Sequence Changes in a Helical Minibinder Against a Single-Stranded DNA-Binding Protein

The target was the single-stranded DNA-binding protein from Pseudomonadaceae, a member of a family that coats and protects exposed single strands of DNA. The sequence used may be one domain of it.

Target sequence: MQAQNPSSSAVEASTPPNIKRYLVKETWKEYEVTLEVNHDVLTQEIASMINGFWSNASDRLAAENGDVIRTVIRLFGQTMIYRMLSEGGASFSITTKNRMTGEHPGPFWTEDIHNEEGWGGTEPGPYGVCGIRVIAADVDAPGYDDVELVEVSNA

The binder was a 70-residue minibinder whose contacts came from two helices, called helix 1 and helix 2 below.

Starting design: GVEEVRRAYEEGMRELDAIHYEAKKPLKAAKRAGASEEAILDAEMDVVDVEYVKRKLRLAYEAVLRANGQ

Predicted structure:
Amino acid sequence: MQAQNPSSSAVEASTPPNIKRYLVKETWKEYEVTLEVNHDVLTQEIASMINGFWSNASDRLAAENGDVIRTVIRLFGQTMIYRMLSEGGASFSITTKNRMTGEHPGPFWTEDIHNEEGWGGTEPGPYGVCGIRVIAADVDAPGYDDVELVEVSNA
Amino acid sequence: GVEEVRRAYEEGMRELDAIHYEAKKPLKAAKRAGASEEAILDAEMDVVDVEYVKRKLRLAYEAVLRANGQ
């Protein structure tokens, strides 16, 4: 029972998962996504690799006061909101289910980001290599009724 | 041919975009009215169903492109 030969990872069965939830919210239109992060997967090393893949890495890191984990979570959220807007929006809660399949819509959106270059792919599970998945969204792309026309003067 | 498939995809996606837009209206109305959580979730399911169909169509089209791109 001593440290030389632990019967499994010594804390595996008795250690709660290091899973946390984050809200990434666009400040003007209040688009938002709720992310679930497995911090046993999104390590400092993984986060540094992801942040360093994309341009402006030092600026993003500085904005989070040197916290690369927060940097990558925020970047994932920004990327997800952009992706959802490009597809006409997404609106679902943690409990929403597709009636035809019984499945939650989160994995379909999550896989889109996981499979982008630099994010590492969908393995080994729902959190992918990056340790992040989306579990809820309120990203409502504007329709015709959501905009108005205002004439502005020429210079 | 691939051009026929692309036109069919674009027509199908335009139809689904219209259905998607119409499905969002009851959801927005329910949120504005302060409807119950159950009513809002029900309206969300209608929107999610359309989004699922749109994604399936896109994935099918991408598979056709891969099969014919080489």
């Amino acid at each position: 029972m001593q440290a030389q030969n632990p019967s499994s990872s010594a804390v595996e069965a008795s250690t709660p998962p290091n899973i946390k939830r984050y809200l990434v919210k666009e400040t003007w239109k209040e688009y938002e996504v709720t992310l679930e992060v497995n911090h046993d997967v999104l390590t400092q090393e993984i986060a540094s690799m992801i942040n360093g893949f994309w341009s402006n890495a030092s600026d993003r890191l500085a904005a989070e006061n040197g916290d690369v984990i927060r940097t990558v979570i925020r970047l994932f959220g920004q990327t997800m909101i952009y992706r959802m807007l490009s597809e006409g929006g997404a609106s679902f809660s943690i409990t929403t289910k597709n009636r035809m399949t019984g499945e939650h819509p989160g994995p379909f959106w999550t896989e889109d980001i996981h499979n982008e270059e630099g994010w590492g792919g969908t393995e080994p599970g729902p959190y992918g290599v990056c340790g992040i998945r989306v579990i809820a969204a309120d990203v409502d792309a504007p329709g015709y009724d959501d905009v108005e026309l205002v004439e502005v003067s020429n210079a | 041919g691939v051009e026929e498939v692309r036109r069919a995809y674009e027509e199908g996606m335009r139809e689904l975009d219209a259905i998607h837009y119409e499905a969002k209206k009851p959801l927005k109305a329910a949120k504005r009215a302060g409807a119950s959580e159950e009513a809002i979730l029900d309206a969300e399911m209608d929107v999610v169903d359309v989004e699922y169909v749109k994604r399936k169509l896109r994935l099918a089209y991408e598979a056709v492109l891969r099969a014919n791109g080489q």

The site on the target combined strand residues such as Ser91 and Phe92, a loop running through Thr96, Asn98, Arg99 and Met100, and helical residues including Glu87, Phe108 and Asp112. In the starting design, helix 1 of the binder placed Lys28 against the target's Asp140 and Asp146, and Lys31 against Asp138, as salt bridges. On helix 2, Asp42, Asp46 and Asp49 paired with the target's Arg99, Glu44 reached Phe92, Ser93 and Thr96, and Tyr52 lay over Asn98, Met100, Thr101 and Phe108. Further along, Arg55 paired with Asp112 and Arg58 with Glu87.

Structures and outcomes alike were computed: each result is a forecast of how binding would change, and none was measured. Each trial altered the best design so far, called the baseline.

1. Substitution E44Q, on helix 2, was made in the starting design, and predicted binding was reduced. Glu44 had packed against the target's Phe92 and hydrogen-bonded to Thr96 and to the backbone of Ser93. The new complex was not modelled clearly enough to show what Gln44 did instead. The exchange removed a negative charge at nearly constant size, so the charge itself may have mattered. The starting design remained the baseline.

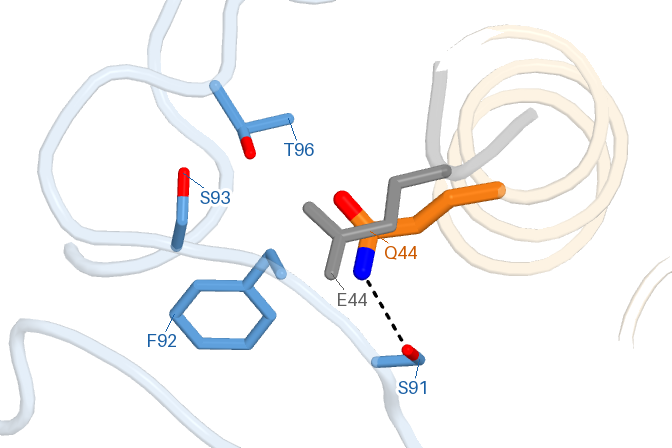
Close-up of E44Q, with the old side chain in gray, the new one in orange and the target's Ser91, Phe92, Ser93 and Thr96 in blue. Dashes in these pictures mark polar contacts in a single prediction; the discussion ignores those that don't recur across predictions.

2. Substitutions K28R and K31H on helix 1 were combined with M45Q and D49W on helix 2, and the set ranked lower than the baseline. Lys28 and Lys31 had formed salt bridges with Asp138, Asp140 and Asp146 of the target. Met45 had packed on Arg99, while Asp49 had paired with Arg99 and hydrogen-bonded to Asn98. No reliable contacts could be read for the replacements. Tryptophan cannot form the salt bridge that Asp49 made, which may have contributed, but the four changes were not separated. The baseline was kept.

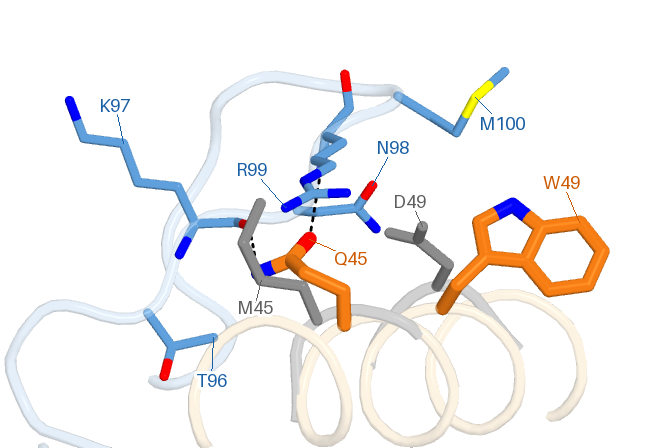
Close-up of M45Q and D49W, with the target's Thr96, Lys97, Asn98, Arg99 and Met100.

3. Substitution K24R, on helix 1, left predicted affinity essentially unchanged. Lys24 had hydrogen-bonded to the backbone of the target's Gly88. Arg24 gave up that contact for a salt bridge with Asp140 and a hydrogen bond to the backbone of Ala141, while Tyr52 lost its packing on Met100. Both side chains are long and positively charged, which may be why one could stand in for the other. The baseline did not change.

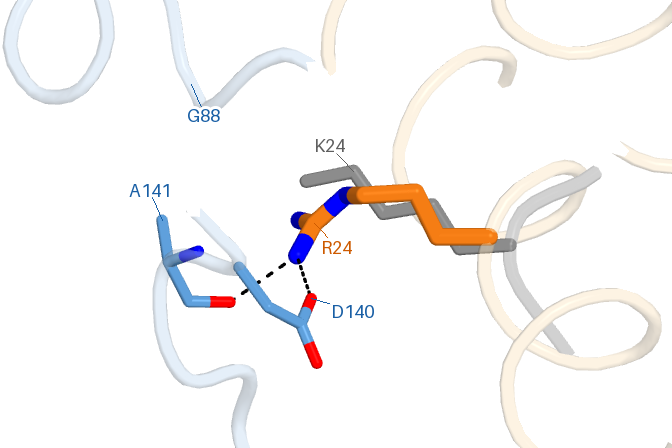
Close-up of K24R, with the target's Gly88, Asp140 and Ala141.

4. Substitutions L27I, on helix 1, and Y52R, on helix 2, were made together, and a predicted loss followed. Leu27 had only grazed the target's Ser91, whereas Tyr52 had packed on Asn98, Met100, Thr101 and Phe108. The new arrangement was too uncertain to interpret. Arginine lacks tyrosine's aromatic ring, a plausible handicap beside Phe108, although the pair was not tested separately. The starting design stayed in place.

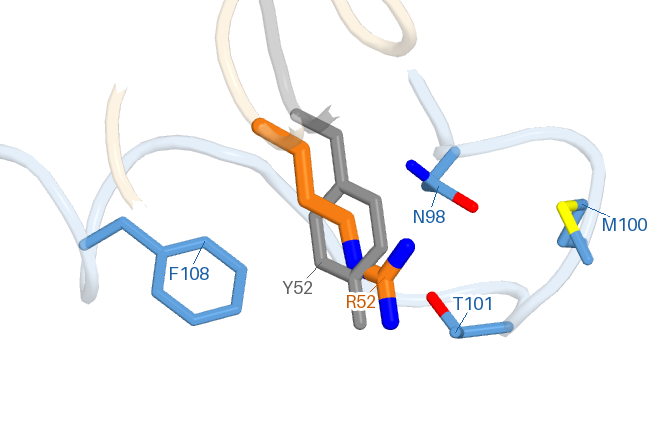
Close-up of Y52R, with the target's Asn98, Met100, Thr101 and Phe108.

5. Substitution M45E, on helix 2, gave a predicted affinity level with the baseline. Met45 had packed on the target's Arg99. Glu45 kept that packing and added a salt bridge with the same arginine, as expected for opposite charges, and Lys24 gained a hydrogen bond to the backbone of Ala141. The contacts do not show why these additions brought no advantage. The substitution was not carried forward.

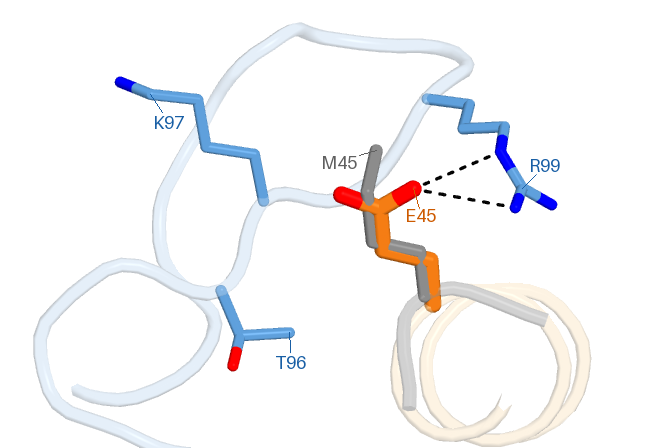
Close-up of M45E, with the target's Thr96, Lys97 and Arg99.

6. Substitutions E44D and E51Q, both on helix 2, were made together, and predicted affinity decreased. Glu44 had reached the target's Phe92, Ser93 and Thr96; Glu51 had made only marginal contact with Gly89, Ala90 and Ser91. The contacts of the altered complex could not be read with confidence. Aspartate is shorter than glutamate and may have reached less well, but this trial alone could not assign the loss. The baseline stood.

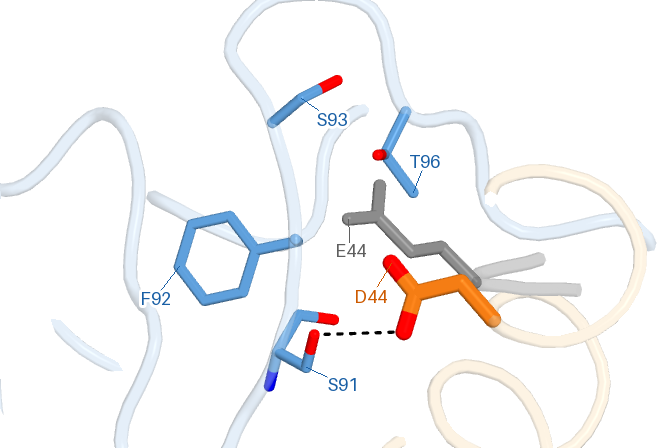
Close-up of E44D, with the target's Ser91, Phe92, Ser93 and Thr96.

7. Substitution E51Q was then made alone, and predicted binding was improved. Where Glu51 had barely met the target, Gln51 hydrogen-bonded to the backbone of Gly89 and packed on Phe108. Glu44 also gained a hydrogen bond to Ser91 and packing against it. There were costs: Val48 lost contact with Thr96, Lys54 its hydrogen bond to the backbone of Glu87, and Arg58 its salt bridge with Glu87. A neutral side chain may suit this stretch, close to the acidic Glu87, better than a charged one. The design with Gln51 became the baseline.

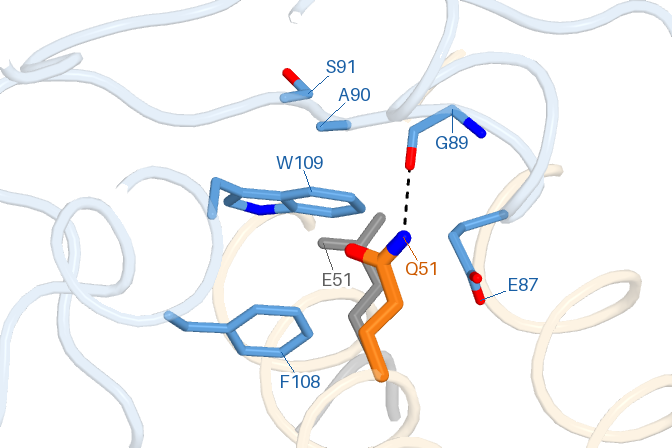
Close-up of E51Q, with the target's Glu87, Gly89, Ala90, Ser91, Phe108 and Trp109.

8. Substitutions Y21R and K24I, both on helix 1, left predicted binding about where it was. Tyr21 had brushed the target's Tyr144, and Arg21 settled on no lasting contact. Lys24 had hydrogen-bonded to the backbone of Gly88, whereas Ile24 merely touched that glycine. The hydrocarbon side chain of isoleucine cannot make such a bond, so its loss appeared to cost little in this pairing. The baseline was retained.

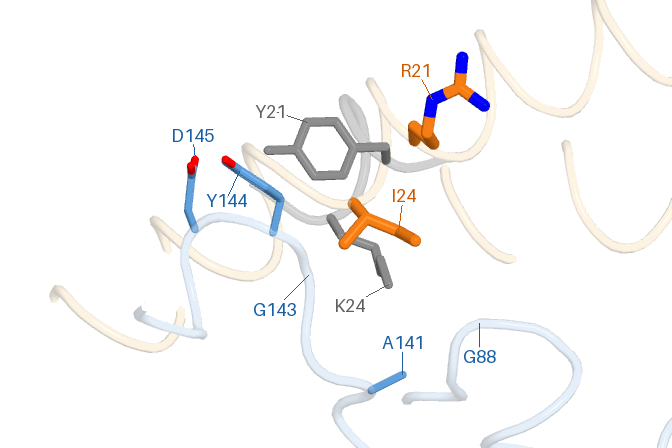
Close-up of K24I and Y21R, with the target's Gly88, Ala141, Gly143, Tyr144 and Asp145.

9. Substitutions Y21H and K25I on helix 1 were joined to L41H and E44D on helix 2, and the predicted loss was large. Lys25 had made no lasting contact and Tyr21 only a slight one. Leu41 had packed on the target's Thr96, and Glu44 had packed on Ser91 and hydrogen-bonded to Ser91 and Thr96. The replacements could not be placed reliably. Shortening residue 44 and putting a polar ring at 41 may both have hurt, but their shares are unknown. The baseline was unaltered.

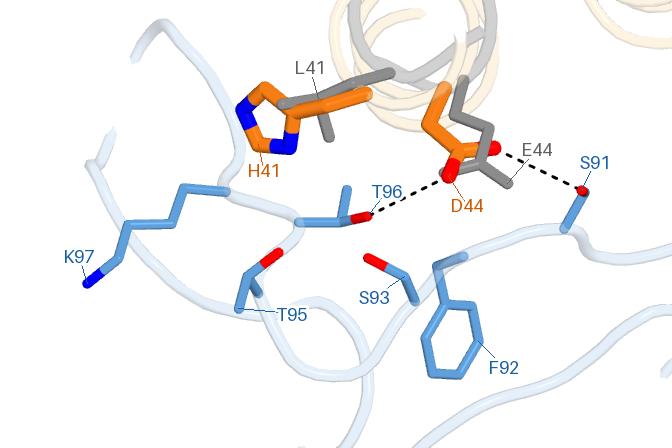
Close-up of E44D and L41H, with the target's Ser91, Phe92, Ser93, Thr95, Thr96 and Lys97.

10. Substitution K24R was repeated, now in the background containing Gln51, and predicted affinity was again unchanged. The hydrogen bond from Lys24 to the backbone of the target's Gly88 was replaced by one from Arg24 to the backbone of Ala141. One such contact was exchanged for another, which is consistent with the even result. Lys24 stayed in the baseline.

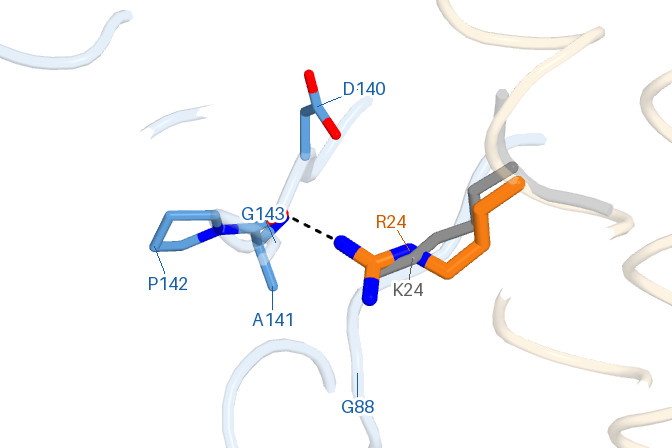
Close-up of K24R, with the target's Gly88, Asp140, Ala141, Pro142 and Gly143.

11. Substitutions A18P and K24R on helix 1 were combined with L41V and M45E on helix 2, and the set ranked higher than the baseline. Residue 18 made no lasting contact before or after. Arg24 now hydrogen-bonded to the backbones of both Gly88 and Ala141 of the target. Val41, smaller than leucine, only skimmed Ser93, Thr95 and Thr96. Glu45 kept its predecessor's packing on Lys97 and Arg99, adding a salt bridge with Arg99 and a hydrogen bond to the backbone of Lys97. Its negative charge suits those two basic residues. K24R and M45E had each been neutral alone, so the gain may have come from A18P, L41V or the combination. All four substitutions entered the baseline.

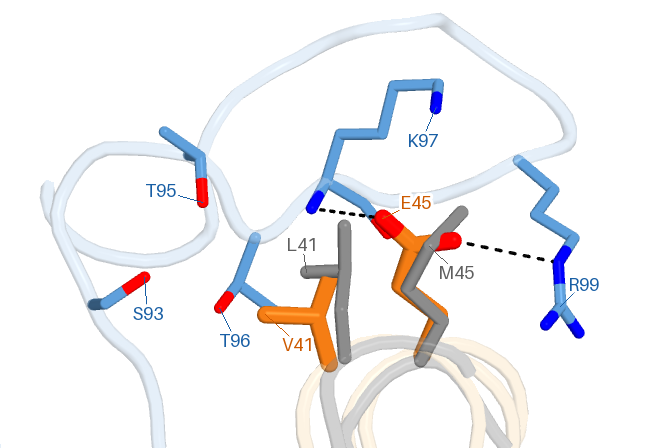
Close-up of M45E and L41V, with the target's Ser93, Thr95, Thr96, Lys97 and Arg99.

12. Substitutions E3S, on helix 1, and L59K, on helix 2, were made together, and a predicted gain resulted. Residue 3 had no lasting contact in either form. Leu59 had none either, but Lys59 packed on the target's Phe108 and formed salt bridges with Glu111 and Asp112. Gln51 added packing on Trp109 and a hydrogen bond to the backbone of Glu87, and Arg55 gained a salt bridge with Glu87. A positive charge facing two acidic residues is a likely source of the gain, though E3S was not tested apart. Both substitutions were carried forward.

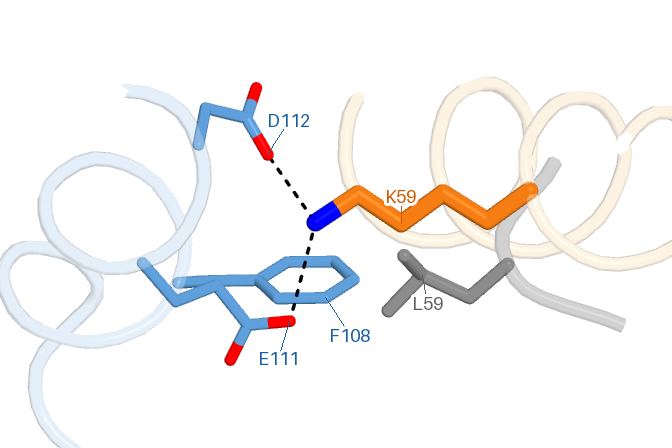
Close-up of L59K, with the target's Phe108, Glu111 and Asp112.

13. Substitutions V53M and K56R, both on helix 2, lowered predicted affinity. Met53 packed on the target's Met100 just as Val53 had. Lys56 had packed on Phe108, but Arg56 found no stable partner, and Lys59 lost its salt bridge with Glu111. The lost contacts fit the lower ranking, and since charge was conserved at 56, the bulkier side chains may have fitted less well. The two changes cannot be ranked against each other. The baseline remained as before.

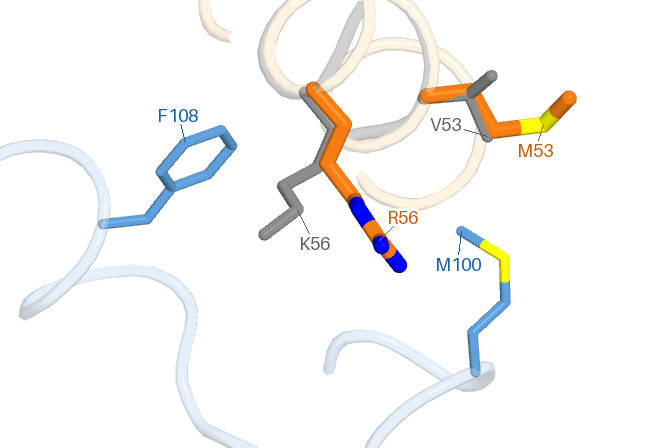
Close-up of V53M and K56R, with the target's Met100 and Phe108.

14. Substitution E44Q was tried again in the improved background, and again predicted binding was reduced. This time the model was clear. Gln44 kept the hydrogen bonds to the target's Ser91 and Thr96 and the packing on Ser91 and Phe92, and even added a hydrogen bond to the backbone of Ser93. Glu45 also came to pack on Thr96. The contacts therefore do not explain the loss; the missing negative charge is the remaining plain difference. Glu44 was kept.

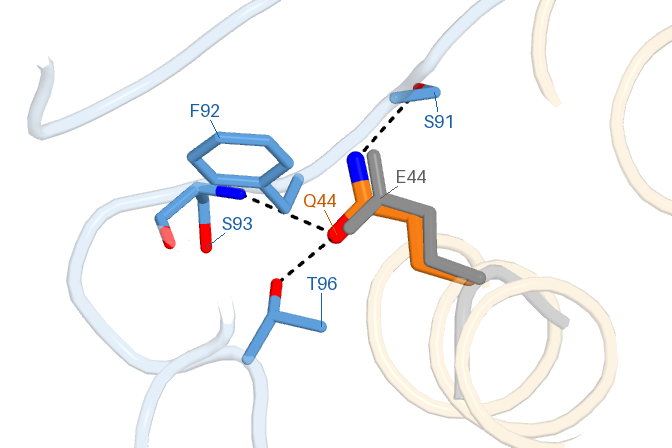
Close-up of E44Q in the later background, with the target's Ser91, Phe92, Ser93 and Thr96.

15. Substitutions Y21R and K31R on helix 1 were combined with V48T and K59L on helix 2, and the design ranked far lower. Tyr21 had packed on the target's Tyr144 and hydrogen-bonded to Asp145; Lys31 had hydrogen-bonded to Ser91 and paired with Asp138. Val48 had packed on Asn98 and Pro105, and Lys59 had met Phe108, Glu111 and Asp112. The new contacts could not be determined. Leucine at 59 cannot form salt bridges with the two acids, a probable part of the loss, but the four effects remain entangled. The baseline was left intact.

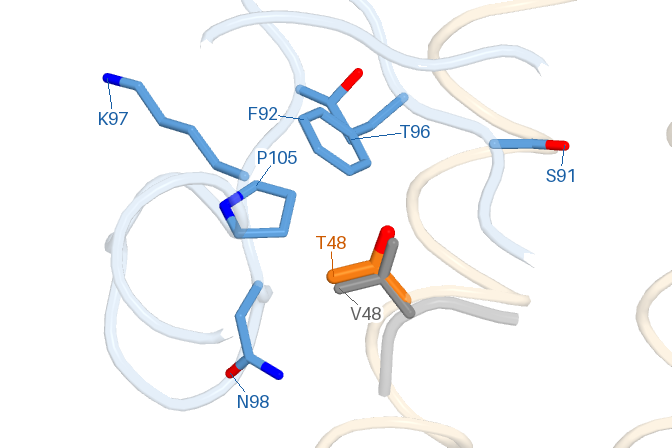
Close-up of V48T, with the target's Ser91, Phe92, Thr96, Lys97, Asn98 and Pro105.

16. Substitution D49E, on helix 2, increased predicted affinity. Asp49 had packed on the target's Arg99 and hydrogen-bonded to its backbone. Glu49 gave up both contacts and packed on Met100 instead, and Arg55 lost a hydrogen bond to the backbone of Phe108. Glutamate keeps the charge and is longer, which may have helped it reach Met100, yet the contacts as a whole do not account for the gain. Glu49 joined the baseline.

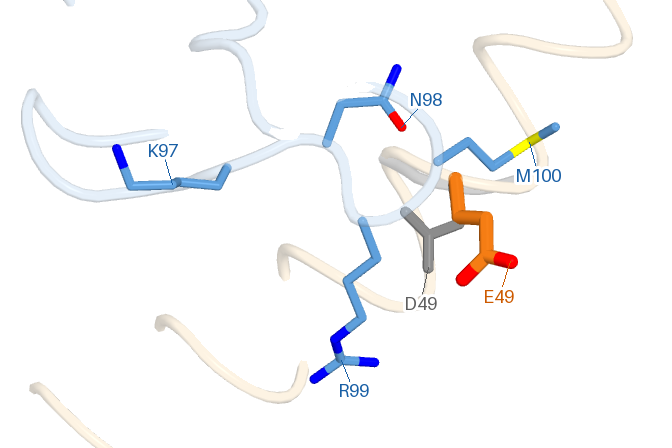
Close-up of D49E, with the target's Lys97, Asn98, Arg99 and Met100.

17. Substitution E44M, on helix 2, produced a large predicted loss. Met44 still packed on the target's Ser91 and Phe92, but the hydrogen bonds to Ser91 and Thr96 disappeared. Glu45 lost its packing on Lys97, while Arg55 regained its hydrogen bond to the backbone of Phe108. Methionine is similar in length but uncharged and much less polar, so packing alone was probably not enough here. The baseline kept Glu44.

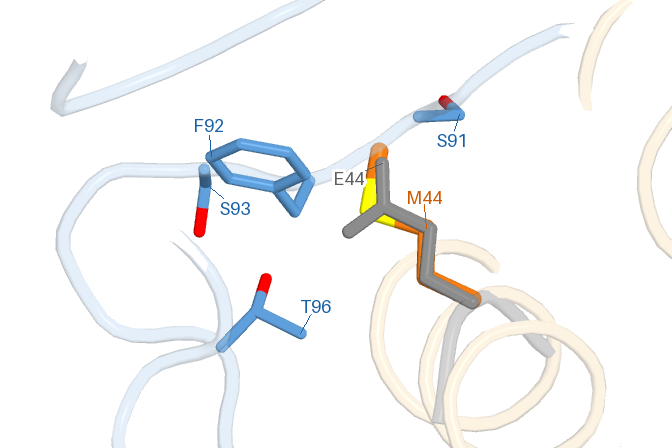
Close-up of E44M, with the target's Ser91, Phe92, Ser93 and Thr96.

18. Substitution E44D, now made singly, reduced predicted binding. Asp44 retained the hydrogen bond to the target's Ser91 and the packing on it, but lost the hydrogen bond to Thr96 and the packing on Phe92. The charge was preserved, so the shorter side chain is the likely reason. The baseline from D49E was not replaced.

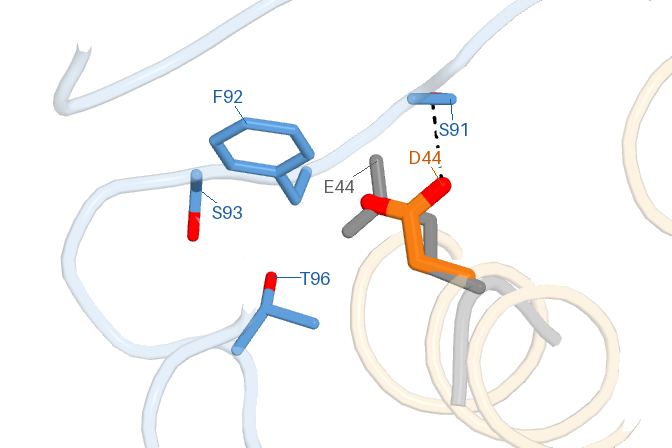
Close-up of E44D in the later background, with the target's Ser91, Phe92, Ser93 and Thr96.

The best design overall was therefore the one completed by D49E. It carried E3S, A18P, K24R, L41V, M45E, D49E, E51Q and L59K, and it ranked far higher than the starting design in predicted binding.

Final design: GVSEVRRAYEEGMRELDPIHYEARKPLKAAKRAGASEEAIVDAEEDVVEVQYVKRKLRKAYEAVLRANGQ

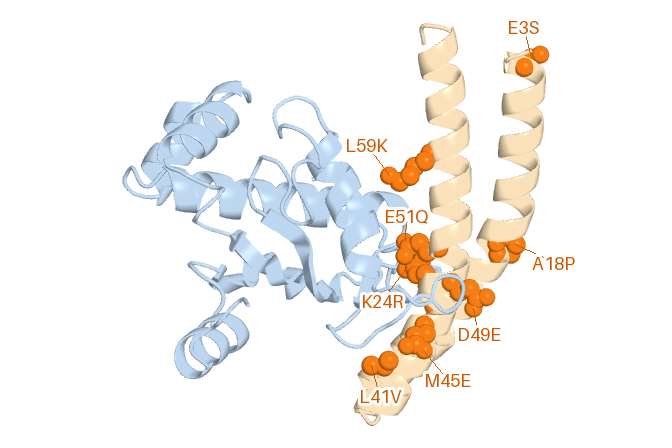
The whole final complex, with the target in pale blue, the binder in pale orange and the side chains that differ from the start shown as orange spheres.

What this target appeared to want was a binder whose charges answered its own, region by region. The clearest lesson concerned binder position 44, facing the target's Ser91, Phe92 and Thr96. The predictions favored glutamate there: glutamine, methionine and aspartate each ranked lower when tested alone, which points to a need for both negative charge and length.

Near the target's Lys97 and Arg99, the predictions favored acidic side chains. Asp42 and Asp46 paired with Arg99 throughout and were never varied. Glu45 added to this group, although it was neutral alone and rose only in company. At position 49, glutamate was favored over aspartate, for reasons the contacts left open.

Against the acidic residues Glu87, Glu111 and Asp112, basic side chains suited the binder. Lys59 arrived with a gain and was removed in a losing set, both times alongside other changes, while Arg55 was never tested. On helix 1, Lys28 and Lys31 faced Asp138, Asp140 and Asp146, and the sets that altered them ranked lower. Position 24 was tolerant: lysine and arginine performed alike, and isoleucine, paired with Y21R, cost nothing visible.

At position 51, close to Gly89, Phe108 and Trp109, a neutral, polar glutamine was favored over glutamate, the clearest single gain. Around Asn98, Met100 and Phe108, the predictions gave reason to keep Tyr52, Val48, Val53 and Lys56, though each was changed only alongside another residue.

The predictions advised against neutralizing or shortening residue 44, and, less certainly, against losing the aromatic ring at 52 or the positive charge at 59. They also cautioned against judging a substitution by its contacts alone, since E44Q kept its contacts and ranked lower, while D49E lost some and ranked higher.